Scientist: What surface does this 74-residue minibinder cover on its target, a DUF222 domain-containing protein from Micrococcaceae?

Target sequence: MGAPPVFDVSALNTARRAASRIRAEWLMHINEGTLTPSDLMKEAARPEARPLLKLSLRQILLSQQGWGRKRADAVIAHIAGVIGGKIDPRHLTVGWLLDPRAGGRRFAAWLDAFQPKTGPLWPGFPYVRSSDV

Starting binder: QEEEEDDLERRFILVKIELLTALFDKPPSTNDPEARRRMTRILNKVVELFEKIIKDPKAIPEAIKELEKLLEEV

The predicted pose of the binder on its target:
Amino acid sequence: MGAPPVFDVSALNTARRAASRIRAEWLMHINEGTLTPSDLMKEAARPEARPLLKLSLRQILLSQQGWGRKRADAVIAHIAGVIGGKIDPRHLTVGWLLDPRAGGRRFAAWLDAFQPKTGPLWPGFPYVRSSDV
Amino acid sequence: QEEEEDDLERRFILVKIELLTALFDKPPSTNDPEARRRMTRILNKVVELFEKIIKDPKAIPEAIKELEKLLEEV
Repeated sequence: MGAPPVFDVSALNTARRAASRIRAEWLMHINEGTLTPSDLMKEAARPEARPLLKLSLRQILLSQQGWGRKRADAVIAHIAGVIGGKIDPRHLTVGWLLDPRAGGRRFAAWLDAFQPKTGPLWPGFPYVRSSDV
Repeated sequence: QEEEEDDLERRFILVKIELLTALFDKPPSTNDPEARRRMTRILNKVVELFEKIIKDPKAIPEAIKELEKLLEEV
């Protein structure tokens, strides 16, 4: 039995670096204010933008000017509270947010996190139960 | 055929993003229960349509049309 197959490791590393570059470029544009998190979410829905799916929501929030840990963590905490259950913040990625199996609840919770909160959430928002999402 | 299904699924996601974003651009006042009920109804419909296409991917084209119709109301 010879050594493991030597497939093109350089090509795999090149692909990983290209994916990381795409993510870094988007975070830089968000920091500069030339693109918004909403622009990122729309782009991430397209097939050619799969590298964006690995960005965490926290990374995106923190990239924005005027956003520190407190403000970003408040958004994350709001989303976790709306969705319920035990949610690991490290798993709150763009891919998690846009997951087609979630029925839009995750994205609605994200959008709601930016609304002024002057009272309790109204009944049913955004909690129509789906079978075991 | 798999590429066509992936394309339809992504189109559904994009229309969903556009609809939800439009809804939250004009959030209902806490003192306007009618507007809050309308928003809840639309959100529930989005969830209902998505649960439907998970069970039956052939429903995706019609679900897209229903979302686009809702988007026109917003």

Colleague: It covers helical surface around the target's K42, A45 and F107, plus loops bearing G103, G104 and W122, mainly using its first two helices. All the complexes here are modeled, so structures and binding outcomes alike are predictions, not measurements.

Scientist: The binder's T40, in helix 2, hydrogen-bonds to the target's W122. What does T40K do?

Colleague: It is computed to be favorable and becomes the running best. The lysine only grazes target P123. Elsewhere, binder F12 gains target P100 and binder I13 gains target A45 and L98, while some other contacts lapse. The benefit may lie in that rearrangement, since the lysine's own contact explains little.

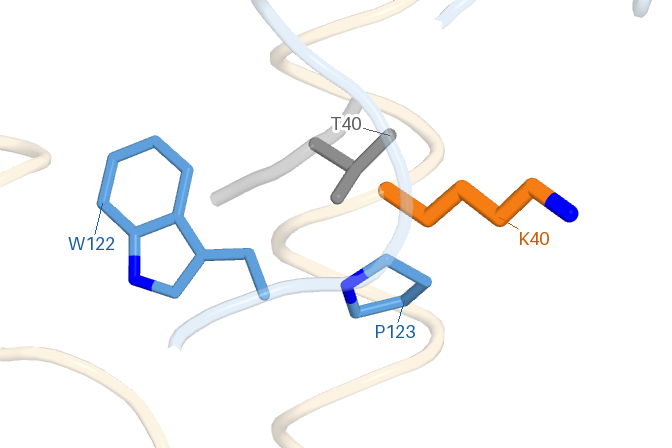
T40K is shown with the old side chain gray, the new one orange, and target W122 and P123 blue. The close-ups each come from a single predicted structure, whose polar contacts are dashed; the discussion ignores those that don't recur across predictions.

Scientist: In helix 1, binder I17 nestles against target M41, K42, L98 and F107. How does I17F fare?

Colleague: That design is predicted to bind far more weakly and is dropped. It has no reliable placement on the target. I infer that the site fits a branched aliphatic side chain better than a bulky, rigid ring.

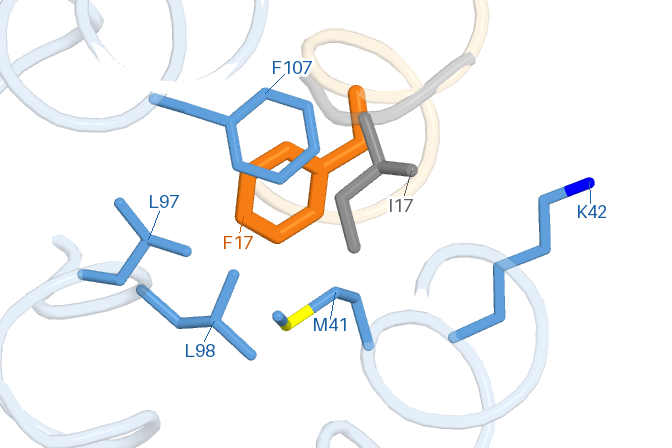
The I17F variant is laid onto the earlier design's pose, beside target M41, K42, L98 and F107.

Scientist: What about F50Y, in helix 2? The phenylalanine lies against target G103 and G104.

Colleague: The substitution is predicted to be advantageous, and it joins T40K in the running best. Tyrosine keeps both glycines and adds target P100. The binder also shifts, bringing its M39 onto target L121 and its K40 onto target W122 and V128, though helix 1 gives up some contacts. The hydroxyl may suit a partly exposed site while the ring still lies against the glycine backbone.

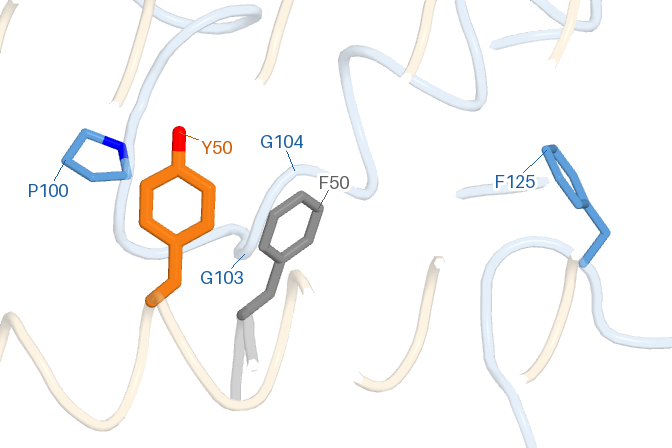
F50Y is shown with target P100, G103, G104 and F125.

Scientist: And R10G/L70F? Binder R10, in helix 1, rests on target A45 and R46, while binder L70, in helix 3, has no lasting target contact.

Colleague: This design is predicted to bind more tightly, so both substitutions enter the running best. G10 just brushes target A45, F70 stays off the interface, and binder I17 picks up target M41. Removing a positive charge beside target R46 might help, as might altered packing within the binder, but neither substitution can be credited alone.

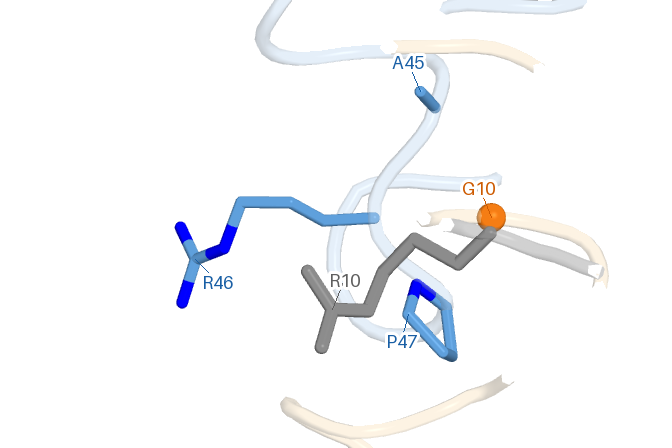
R10G is shown with target A45, R46 and P47.

Scientist: The binder's loop residue P28 touches target L121, and its K40 now meets target W122, V128 and D132. What happens with P28F/K40N?

Colleague: The pair is computed to be strongly unfavorable and is not kept. In a shifted pose, F28 moves to target Q115, N40 retains only V128, and binder F24 and M39 both lose L121. Asparagine lacks lysine's reach and its charge near D132, and proline may have shaped the loop, so either change could be responsible.

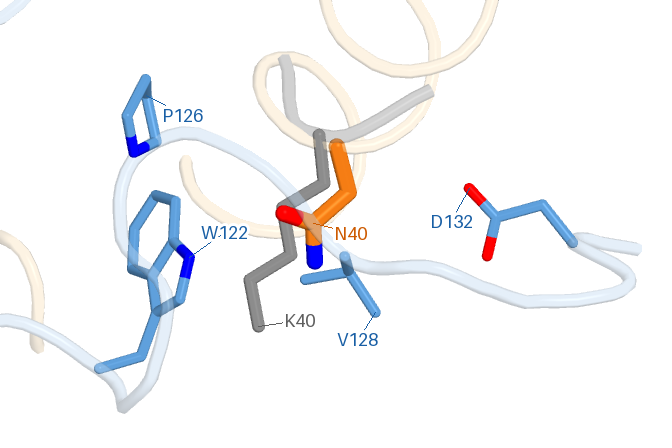
K40N is shown with target W122, P126, V128 and D132.

Scientist: Consider F24H/P28Q. Binder F24, in helix 1, sits among target A108, L111, D112, Q115, L121 and F125, with a backbone hydrogen bond to Q115. Binder P28 again starts against L121.

Colleague: Together they are predicted to be severely damaging, and the running best stands. No dependable complex emerges. A smaller, polar histidine probably fills this largely hydrophobic pocket poorly, although losing the proline may contribute.

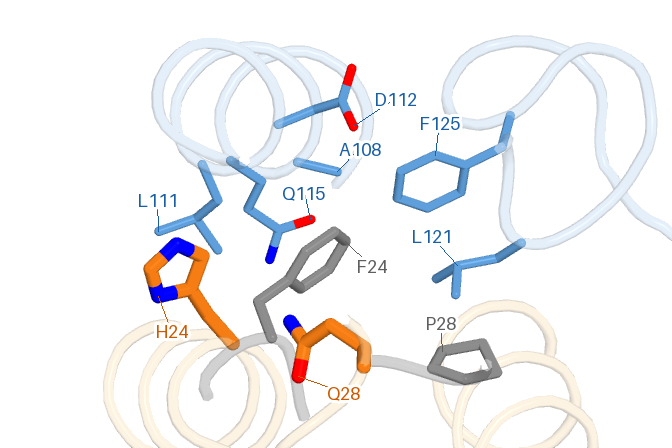
F24H/P28Q is shown with target A108, L111, D112, Q115, L121 and F125.

Scientist: How about G10I/L43W? Binder G10 skims target A45, and binder L43, in helix 2, leans on target W122 and P126.

Colleague: The design is predicted to bind much more weakly and is set aside. I10 reaches target P47, while W43 spreads across target G104, R105, A108 and W122. Binder F24 loses A108, and binder I17 loses target M41. Added bulk may disturb the neighboring packing, though this design cannot separate the two substitutions.

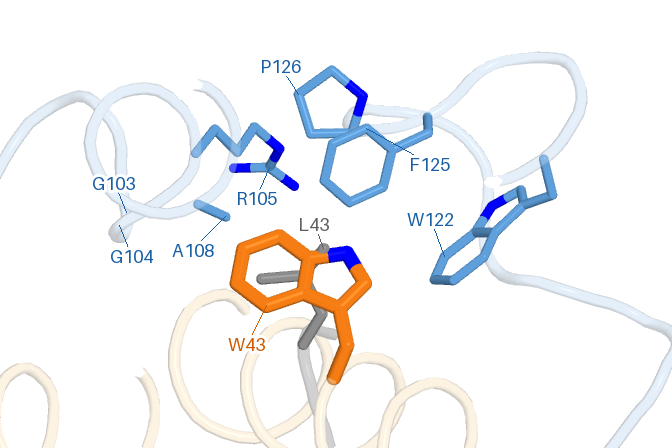
L43W is shown with target G104, R105, A108, W122 and P126.

Scientist: One turn along, binder V47 contacts target G103 and R105. What does V47F give?

Colleague: It is computed to be highly unfavorable, so valine stays. The ring meets target G104, R105 and P126, but binder F24 loses target L121. Helix 2 may lie too close to the target here to seat a large side chain comfortably.

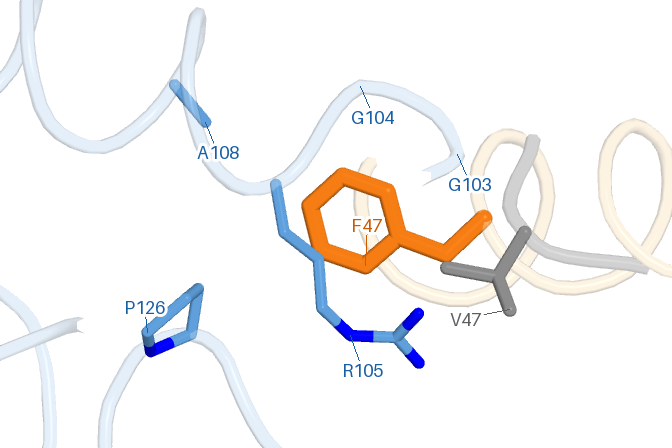
V47F is shown with target G103, G104, R105 and P126.

Scientist: What of G10S/V46T? Binder G10 has only glancing contact with target A45, as does binder V46, in helix 2, with target G103 and G104.

Colleague: The pair is predicted to be tolerated, with essentially no change, and is not carried forward. S10 hydrogen-bonds to the backbone of A45, and T46 to that of G104 while resting on G103. However, binder V47 and Y50 lose G103. Lost packing and the cost of stripping water from hydroxyls may cancel the new bonds.

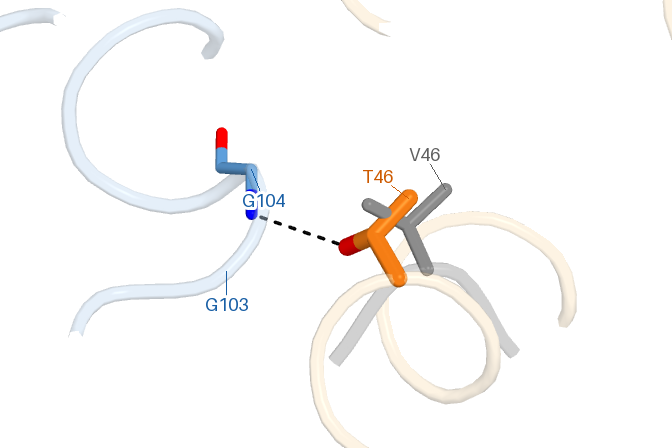
V46T is shown with target G103 and G104.

Scientist: And I17F/I54M? Binder I17 starts against target M41, K42, L98 and F107, and binder I54, in helix 2, against target P100 and R101.

Colleague: This combination is predicted to be very damaging, and both isoleucines stay. The pose moves, with F17 keeping L98 and F107 but trading M41 and K42 for target A45. M54 makes no persistent contact. I17F was already costly alone, so the methionine's share is unclear.

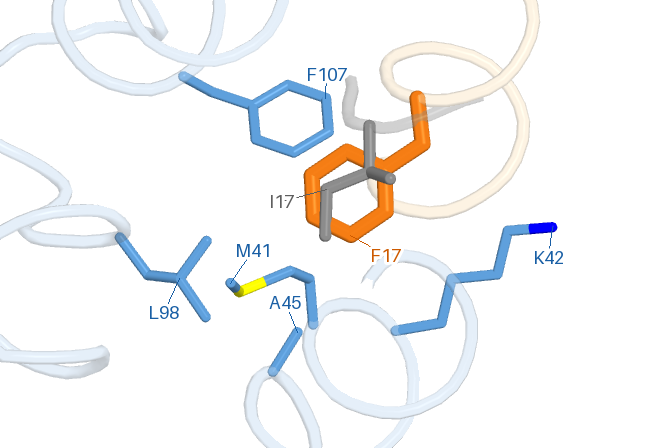
I17F is shown with target M41, K42, A45, L98 and F107.

Scientist: Binder L20, in helix 1, presses against target F107. How does L20M compare?

Colleague: It is computed to be about neutral, so the running best keeps leucine. Methionine holds F107 and also reaches target A108. A flexible hydrophobic chain of similar size apparently does the same job.

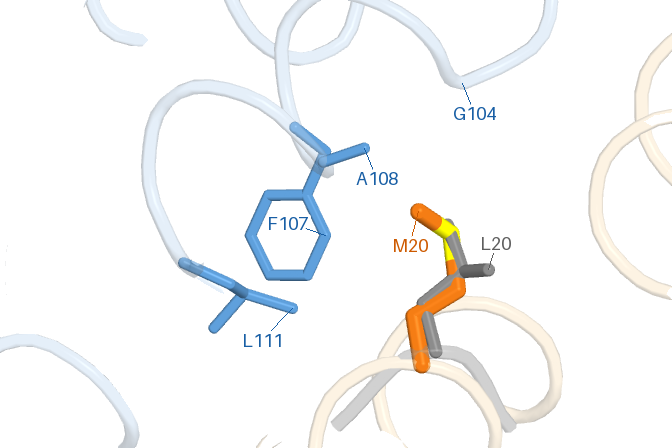
L20M is shown with target G104, F107, A108 and L111.

Scientist: What does E5I do? That glutamate, in the binder's N-terminal loop, has no regular partner on the target.

Colleague: The design is predicted to bind about as tightly as before and is not adopted. Isoleucine finds no partner either, which may be why little changes, although binder D6 now touches target P47.

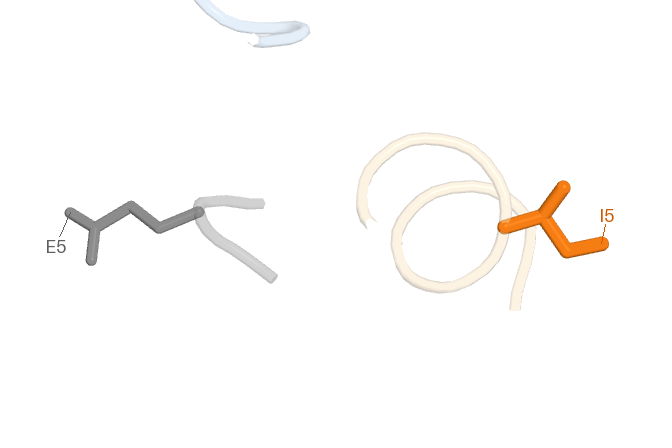
E5I is shown with the old binder laid onto the new pose and no target residue close enough to draw.

Scientist: What about L43W alone, replacing the leucine that lies on target W122 and P126?

Colleague: It is computed to be strongly unfavorable, and leucine is retained. Tryptophan keeps both partners and adds target G104, R105 and A108. Yet binder R36 loses W122, and binder V47 loses target G103 and R105. The large ring seems to gain its contacts at its neighbors' expense, and it needs no help from G10I to do harm.

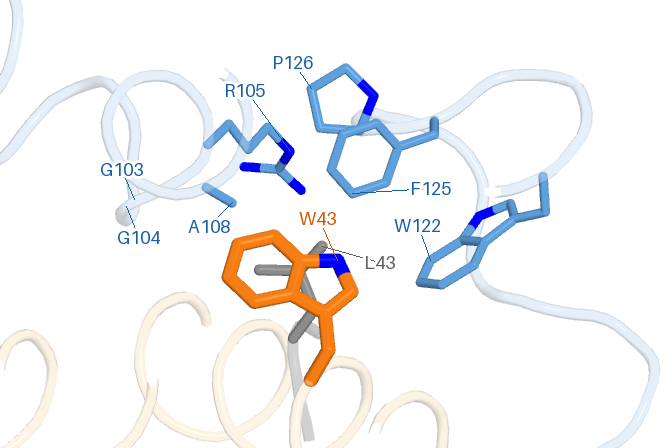
L43W is shown among target G103, G104, R105, A108, W122 and P126.

Scientist: Binder E4, in the N-terminal loop, makes no sustained target contact. How does E4Y fare?

Colleague: That design is predicted to bind far more weakly and is discarded. Tyrosine makes no sustained contact either, so the contacts do not explain the result.

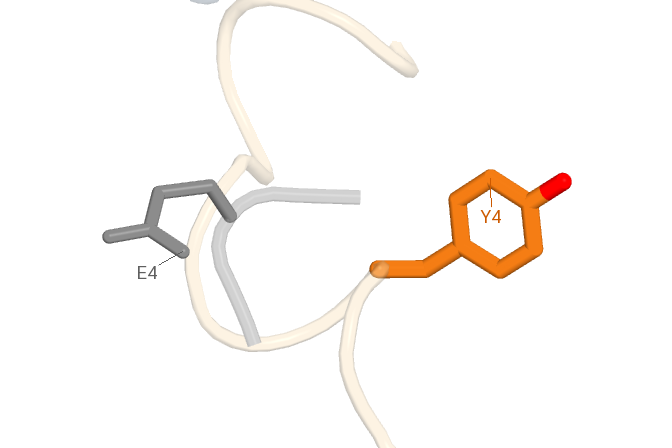
E4Y is shown with the old binder laid onto the new pose and no target residue near enough to draw.

Scientist: Take E18A/K40H. Binder E18, in helix 1, lightly touches target K42, and binder K40 lies along target W122, V128 and D132.

Colleague: The pair is predicted to be highly damaging, leaving the running best unchanged. The binder's placement becomes too uncertain to assign contacts. Each substitution could remove a charge attraction, to K42 or to D132, but their effects cannot be separated.

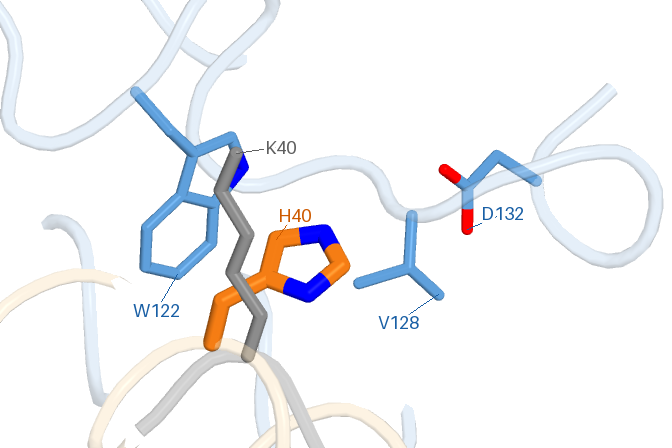
K40H is shown with target W122, V128 and D132.

Scientist: And F24L, replacing the ring surrounded by target A108, L111, D112, Q115, L121 and F125?

Colleague: It is computed to be very unfavorable, so phenylalanine stays. No trustworthy pose is found. Since leucine is also hydrophobic, the pocket probably needs the ring's size and flat shape as well.

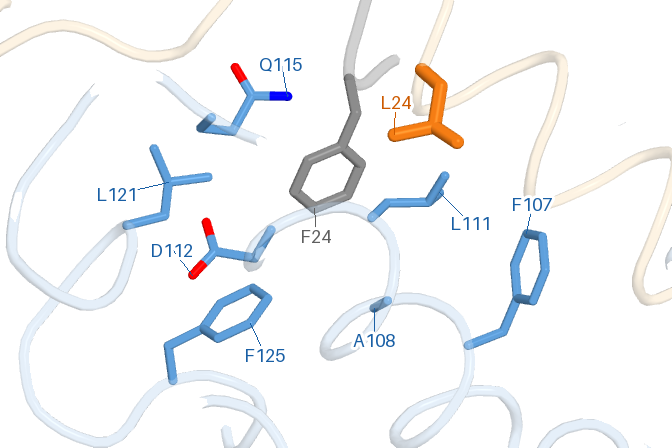
The F24L variant is laid onto the earlier design's pose, beside target A108, L111, D112, Q115, L121 and F125.

Scientist: Which design is best overall?

Colleague: The one carrying R10G/T40K/F50Y/L70F, which has a confidently modeled interface and is predicted to bind far more tightly than the start.

Final binder: QEEEEDDLEGRFILVKIELLTALFDKPPSTNDPEARRRMKRILNKVVELYEKIIKDPKAIPEAIKELEKFLEEV

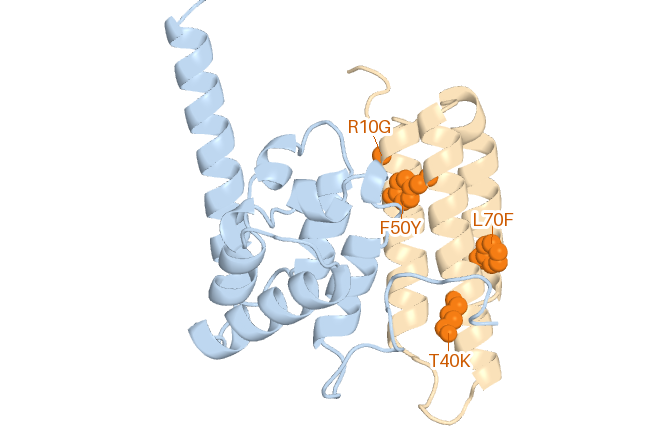
The whole final complex is shown with the target pale blue, the binder pale orange, and side chains that differ from the start as orange spheres.

Scientist: So what does this target want from a binder?

Colleague: The predictions favor closely fitted hydrophobic side chains. On binder helix 1, that means phenylalanine at 24 for the pocket around target L111 and F125, isoleucine at 17 between target M41 and L98, and leucine or methionine at 20 against target F107. Glycine at 10 is favored in company with F70.

On helix 2, they favor tyrosine at 50 against target P100 and G103, the modest bulk of L43 and V47, and lysine at 40, whose long chain ends up along target W122 and V128 near D132. Binder R36, M39 and I54 extend that face, though none is varied alone.

They argue against large aromatics at binder positions 17, 43 and 47, against shrinking F24, and against tyrosine at 4 despite its lack of contact. Designs replacing K40 or P28 also fare poorly, though always with a second substitution. Extra contacts alone are no guide: the predictions favor side chains that fit without dislodging the packing around them.